The target is large ribosomal subunit protein bL12.

Target sequence: MSEESKSNLTEKTQNLIEQIKGFTVLELNELIRGLESEFKVSAANFSAGPATAKSDDSAEDKADVNKDLHLVSAGGNKIGVIKLVRELTALGLMEAKKIVDSAPGLVKADIPASQFDELKAKFEAVGASVEFKLPS

Starting binder: SPRARLEARYEREKREAKRRLDNIMLAILEILKEKYGGSGRFDEYFSELFAIYEIMAGIIDEIFARDLAAQ

All structures and changes in binding described here were computed, and none was measured.

## Candidate 1

E54L/F64Y/D67I sent computed binding sharply down from the starting design. These second-helix positions had touched the target at M94 (binder E54), V25 and L28 (binder F64), and V25 (binder D67). The swaps removed two charges and added a hydroxyl at a greasy contact, but the complex could not be modelled reliably, so the cause was unclear.

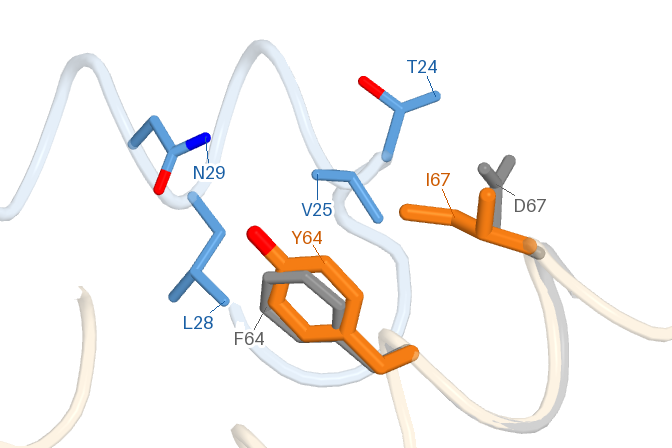
F64Y/D67I laid onto the earlier design's pose near target T24, V25, L28 and N29, with old side chains gray, new ones orange and target residues blue. Throughout, dashed lines are the polar contacts of just the one model drawn; the discussion ignores those that don't recur across predictions.

## Candidate 2

R20H/L26I/K33L was strongly disfavored by the calculation and gave no dependable pose. On the first helix, binder R20 had formed a salt bridge with target E36, binder L26 had rested against target K83, R86 and L93, and binder K33 had hydrogen-bonded to target N77. Histidine is shorter and mostly neutral, and leucine's side chain cannot hydrogen-bond, so both polar links were probably lost.

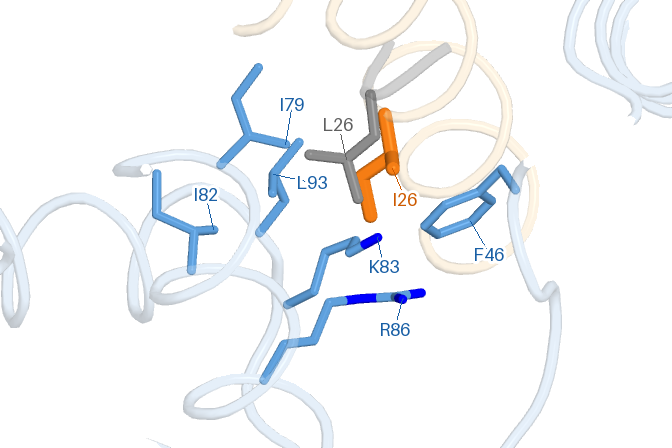
L26I beside target I79, I82, K83, R86 and L93.

## Candidate 3

D22V/I28L/E30D was predicted to weaken binding greatly, and its placement on the target was uncertain. Binder D22 and E30 had paired with target R86 and K83, respectively, while binder I28 lay against target F39. Valine removed one acid and aspartate shortened the other, which may have undone both salt bridges.

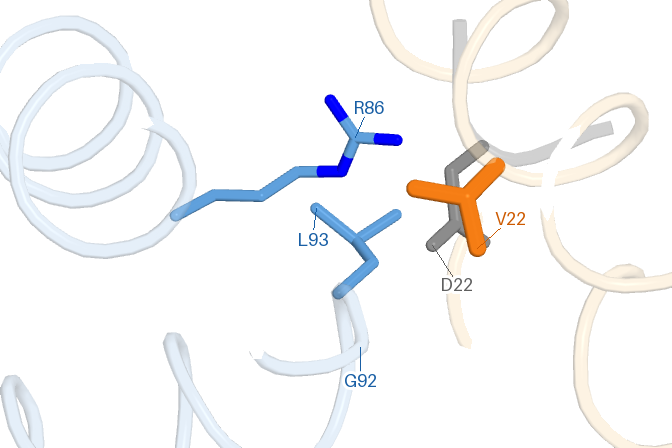
D22V near target R86, G92 and L93.

## Candidate 4

With A17L/D22E/D67E, computed binding went up by a large margin, and this became the current lead. Binder A17 had only grazed the target, whereas leucine reached target L28, N29 and I32. Binder E22 kept the salt bridge to target R86 and the hydrogen bond to the L93 backbone, and added contact with G92. Binder E67 gained contact with target T24 and a hydrogen bond to the V25 backbone.

Nearby, binder R20 gained a hydrogen bond to target N29 and binder L21 met target I32, though binder E54 and F64 lost some contact. Longer side chains of similar chemistry seemed to close gaps, but no single swap could be credited.

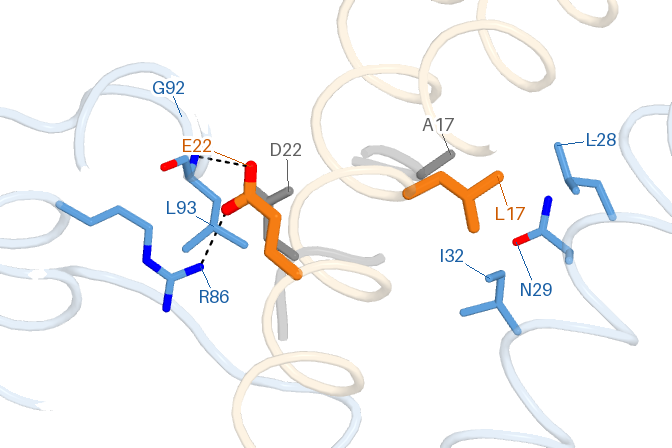
D22E/A17L with target L28, N29, I32, R86, G92 and L93.

## Candidate 5

The calculation heavily disfavored R20Q/E22A/M25Y relative to the current lead. Binder Q20 still touched target I32 but lost the salt bridge to E36 and the hydrogen bond to N29. Binder A22 kept only its contact with target L93, and tyrosine at binder position 25 met L93 as methionine had. Losing the charge pairs was the likeliest explanation.

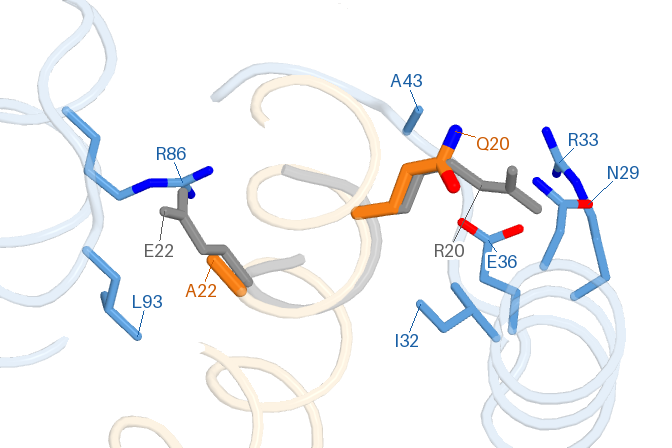
R20Q/E22A with target N29, I32, E36, R86 and L93.

## Candidate 6

I55K/I60R/R66S lowered computed binding steeply. Binder R66 had hydrogen-bonded to the backbone of target K21 and F23, which serine was apparently too short to reach. Binder R60 still met target L28, but brought a charge to a hydrophobic contact. Binder position 55 stayed off the interface.

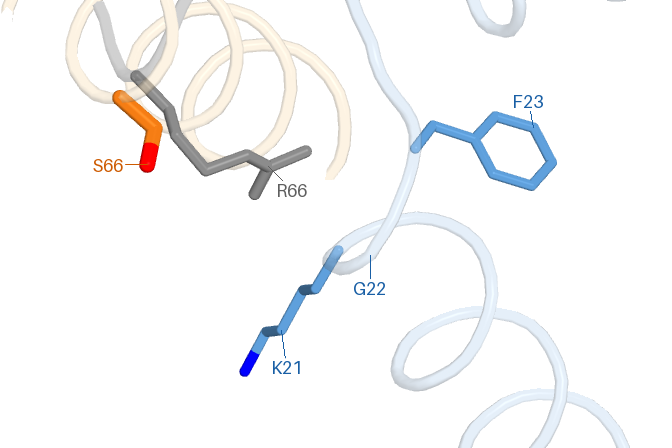
R66S beside target K21, G22 and F23.

## Candidate 7

R19G/F50Y/F64Y was predicted to weaken binding. Binder F50 had nestled among target L93, M94 and K97, but tyrosine kept only M94, perhaps because its hydroxyl fitted poorly. Glycine at binder position 19 ended a like-charge approach to target R86, but gave up most of that contact and tends to destabilize helices. New contacts, including binder Y64 with target L28 and a salt bridge from binder D43 to target K78, did not compensate.

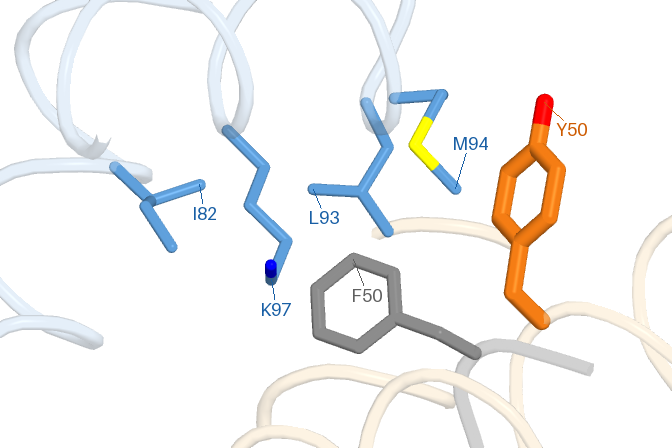
F50Y among target I82, L93, M94 and K97.

## Candidate 8

Computed binding went down with L17I/F42N/E62D. Isoleucine at binder position 17 touched the same target residues as leucine, and shortening binder E62 removed only a faint contact with target K21. More plausibly costly were asparagine's loss of the hydrophobic contact between binder F42 and target I79, and the disappearance of binder E67's hydrogen bond to target V25.

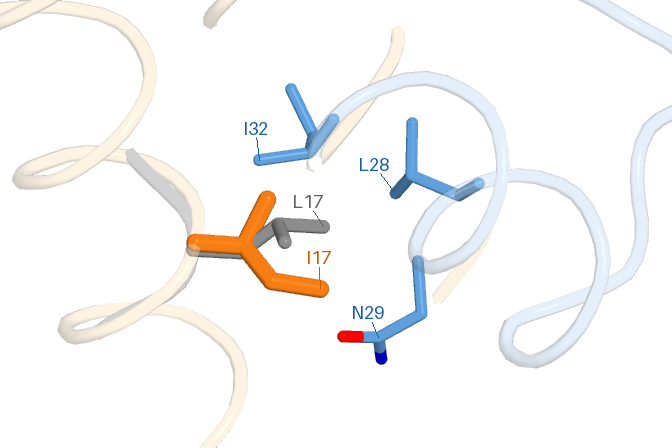
L17I against target L28, N29 and I32.

## Candidate 9

I28L/F46A/E54Q was disfavored by the calculation. Binder F46 had covered target K78, I79 and I82, and alanine offered nothing in its place, a probable source of the drop. Binder E30 also slipped off target I79. Binder L28 preserved the contact with target F39, and binder Q54 settled against target M94.

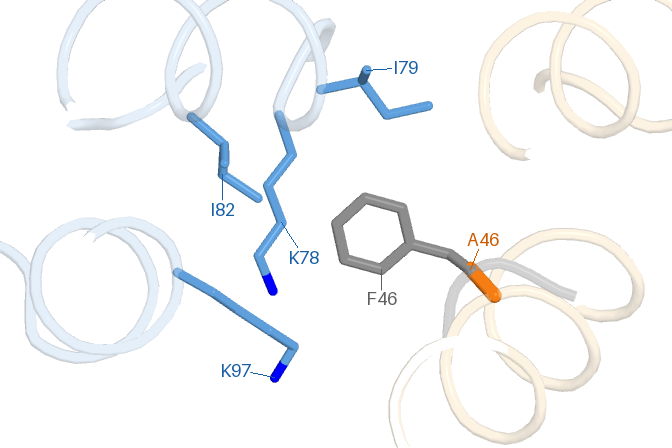
F46A near target K78, I79, I82 and K97.

## Candidate 10

For I59V/E62Y/E67K, the prediction was weaker binding. Binder V59 still met target I20 and K21, and binder Y62 made fuller contact with K21 than glutamate had. Binder K67, however, lost contact with target T24 and the hydrogen bond to the V25 backbone. Lysine cannot accept a hydrogen bond as glutamate can, which may have mattered.

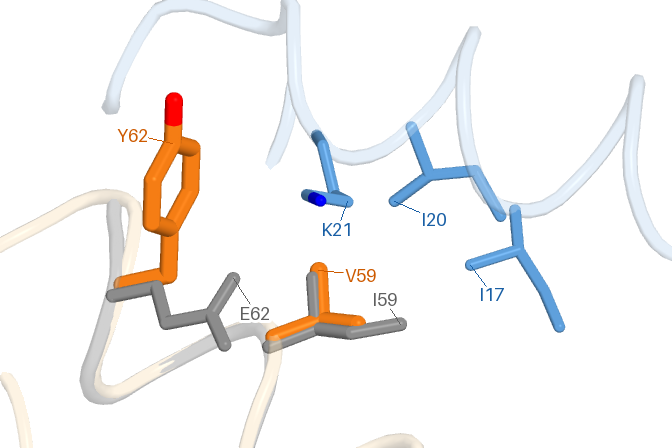
I59V/E62Y beside target I17, I20 and K21.

## Candidate 11

R19H/I24L/R66K brought a large fall in computed binding. Binder K66 kept the positive charge but lost the hydrogen bonds to the backbone of target K21 and F23. Together with the earlier serine, this suggested that arginine's long, forked hydrogen-bond donor was what suited the site. Binder L24 also kept target L35 but lost E36, and binder H19 only brushed target R86.

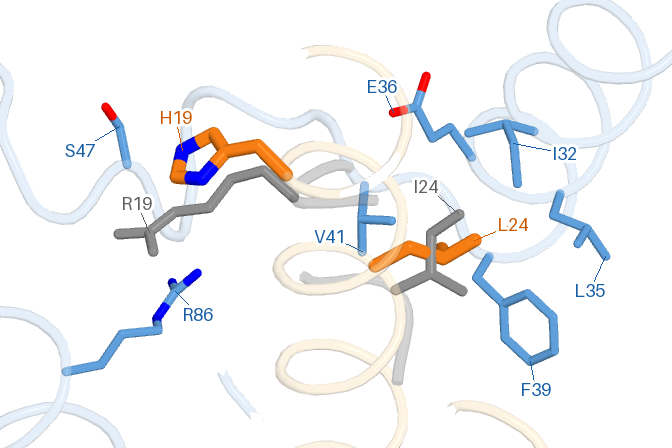
I24L/R19H with target I32, L35, E36, F39 and R86.

## Candidate 12

K33Q/F46E/F50M was predicted to strengthen binding and became the current lead. Binder Q33 kept the hydrogen bond to target N77 and added bonds to the backbone of K78 and I79, as suits an amide that both donates and accepts. Binder E46 traded phenylalanine's hydrophobic contacts for a salt bridge with target K78 and contact with K97, despite lying near the like-charged D101. Binder M50 retained target L93, M94 and K97.

Unlike alanine, glutamate at binder position 46 replaced what it removed, although its share of the gain was not isolated.

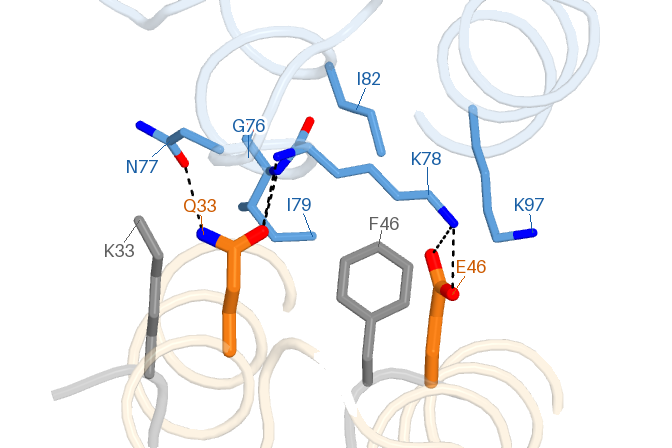
F46E/K33Q with target N77, K78, I79, I82 and K97.

## Candidate 13

R20I/E22R/Y45R drove computed binding far below that of the current lead, with no trustworthy model of the complex. Isoleucine could not reproduce binder R20's polar links to target N29 and E36. Arginine at binder position 22 would have faced target R86, likely turning attraction into repulsion. Binder Y45 had made no lasting target contact.

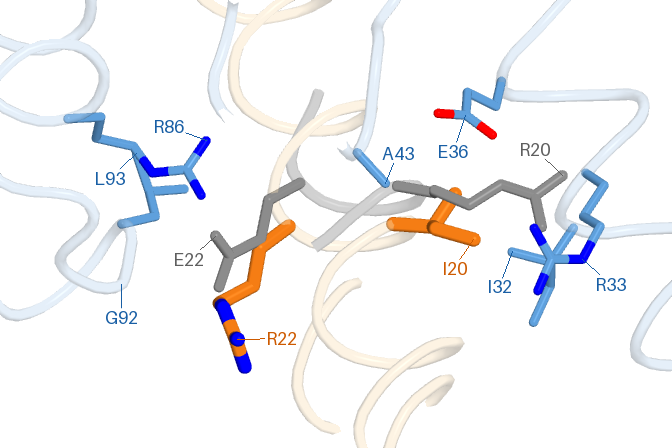
R20I/E22R near target I32, R33, E36, R86 and L93.

## Candidate 14

R12Q/E22W/N23D was strongly disfavored, and the pose was left unresolved. Binder R12 had been away from the interface, but binder E22 and N23 had both engaged target R86. Bulky, uncharged tryptophan could not keep the salt bridge, and the new aspartate next door apparently did not make up for it.

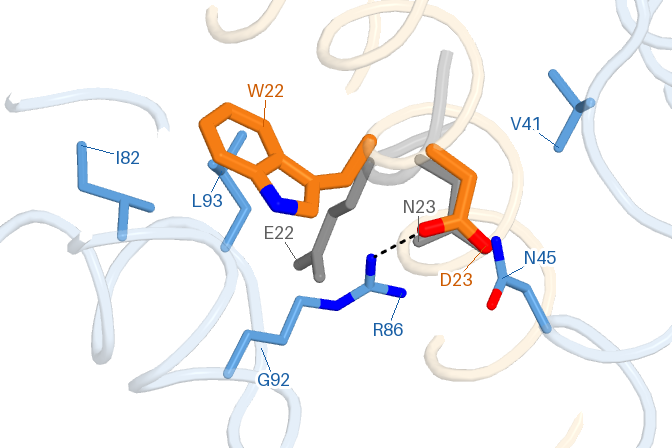
E22W/N23D near target I82, R86, G92 and L93.

## Candidate 15

Computed binding dropped a long way with L29R/E46Y/E67R, for which no reliable pose emerged. Binder L29 had lain against target I79, an unpromising neighbor for a charge. The other swaps removed the binder glutamates that had bonded to target K78 and the V25 backbone. Any of these could have contributed.

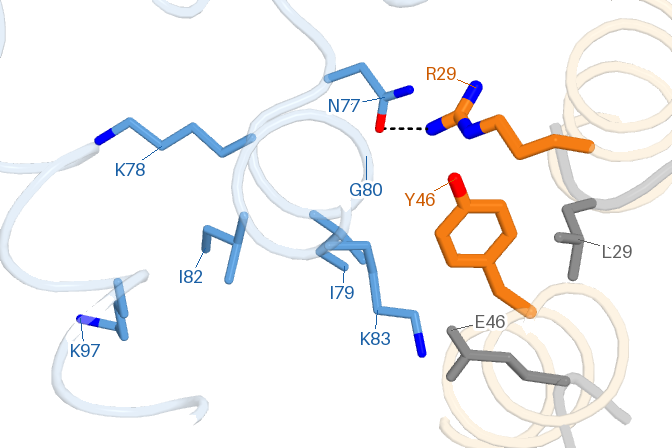
E46Y/L29R near target N77, K78, I79, K83 and K97.

## Candidate 16

R15Q/I31R/E54Q left computed binding about the same and was not carried forward. Binder R31 leaned on target F39 and hydrogen-bonded to its backbone, where isoleucine had hardly reached. Binder Q54 met target M94 more fully, and binder position 15 stayed clear of the target. The contacts did not explain why these additions brought no gain.

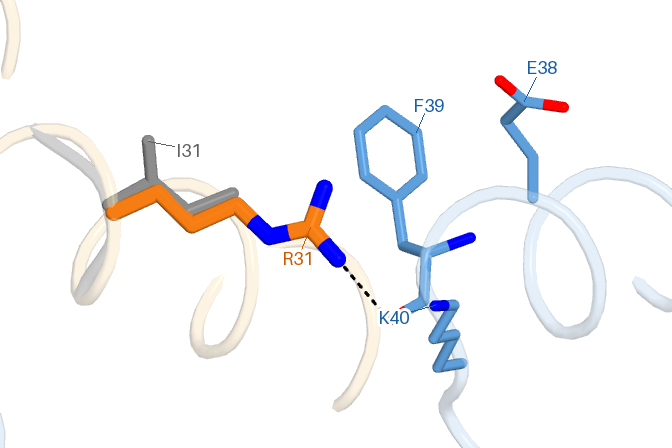
I31R beside target E38, F39 and K40.

## The final design

The best design overall was candidate 12, which carried A17L/D22E/K33Q/F46E/F50M/D67E. Its modelled interface was confident, and it was predicted to bind far more strongly than the starting design.

Final binder: SPRARLEARYEREKRELKRRLENIMLAILEILQEKYGGSGRFDEYESELMAIYEIMAGIIDEIFARELAAQ

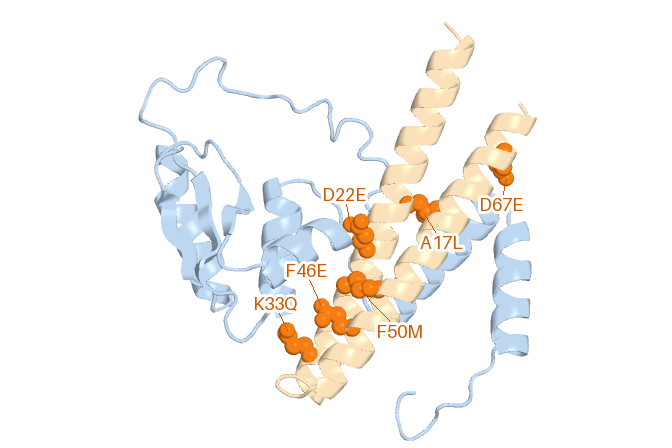
The whole final complex, with the target pale blue, the binder pale orange and side chains that differ from the start as orange spheres.

## What the target wants

Swaps always came in groups, so preferences at single positions are inferences. The predictions favored binder acids facing the target's basic residues: E22 at R86, E30 at K83 and E46 at K78. They also favored binder R20 opposite target E36 and N29. Target backbone was best met by long hydrogen-bonding side chains on the binder: Q33 at K78 and I79, R66 at K21 and F23, and E67 at V25.

The favored designs also covered the target's hydrophobic patches with nonpolar side chains. Binder L17, L21, I24 and I28 lined the target stretch from L28 to F39, binder L29 and F42 covered target I79, and binder M25, L26 and M50 surrounded target L93. Binder M56, I59, I60, I63 and F64 lay along target I20 to L28.

The predictions disfavored designs that replaced binder R20 or R66, removed the acid at 22 or 67, or left position 46 with only alanine. They also went against designs with polar or charged side chains at binder 29, 42 or 60, or tyrosine at 46, 50 or 64.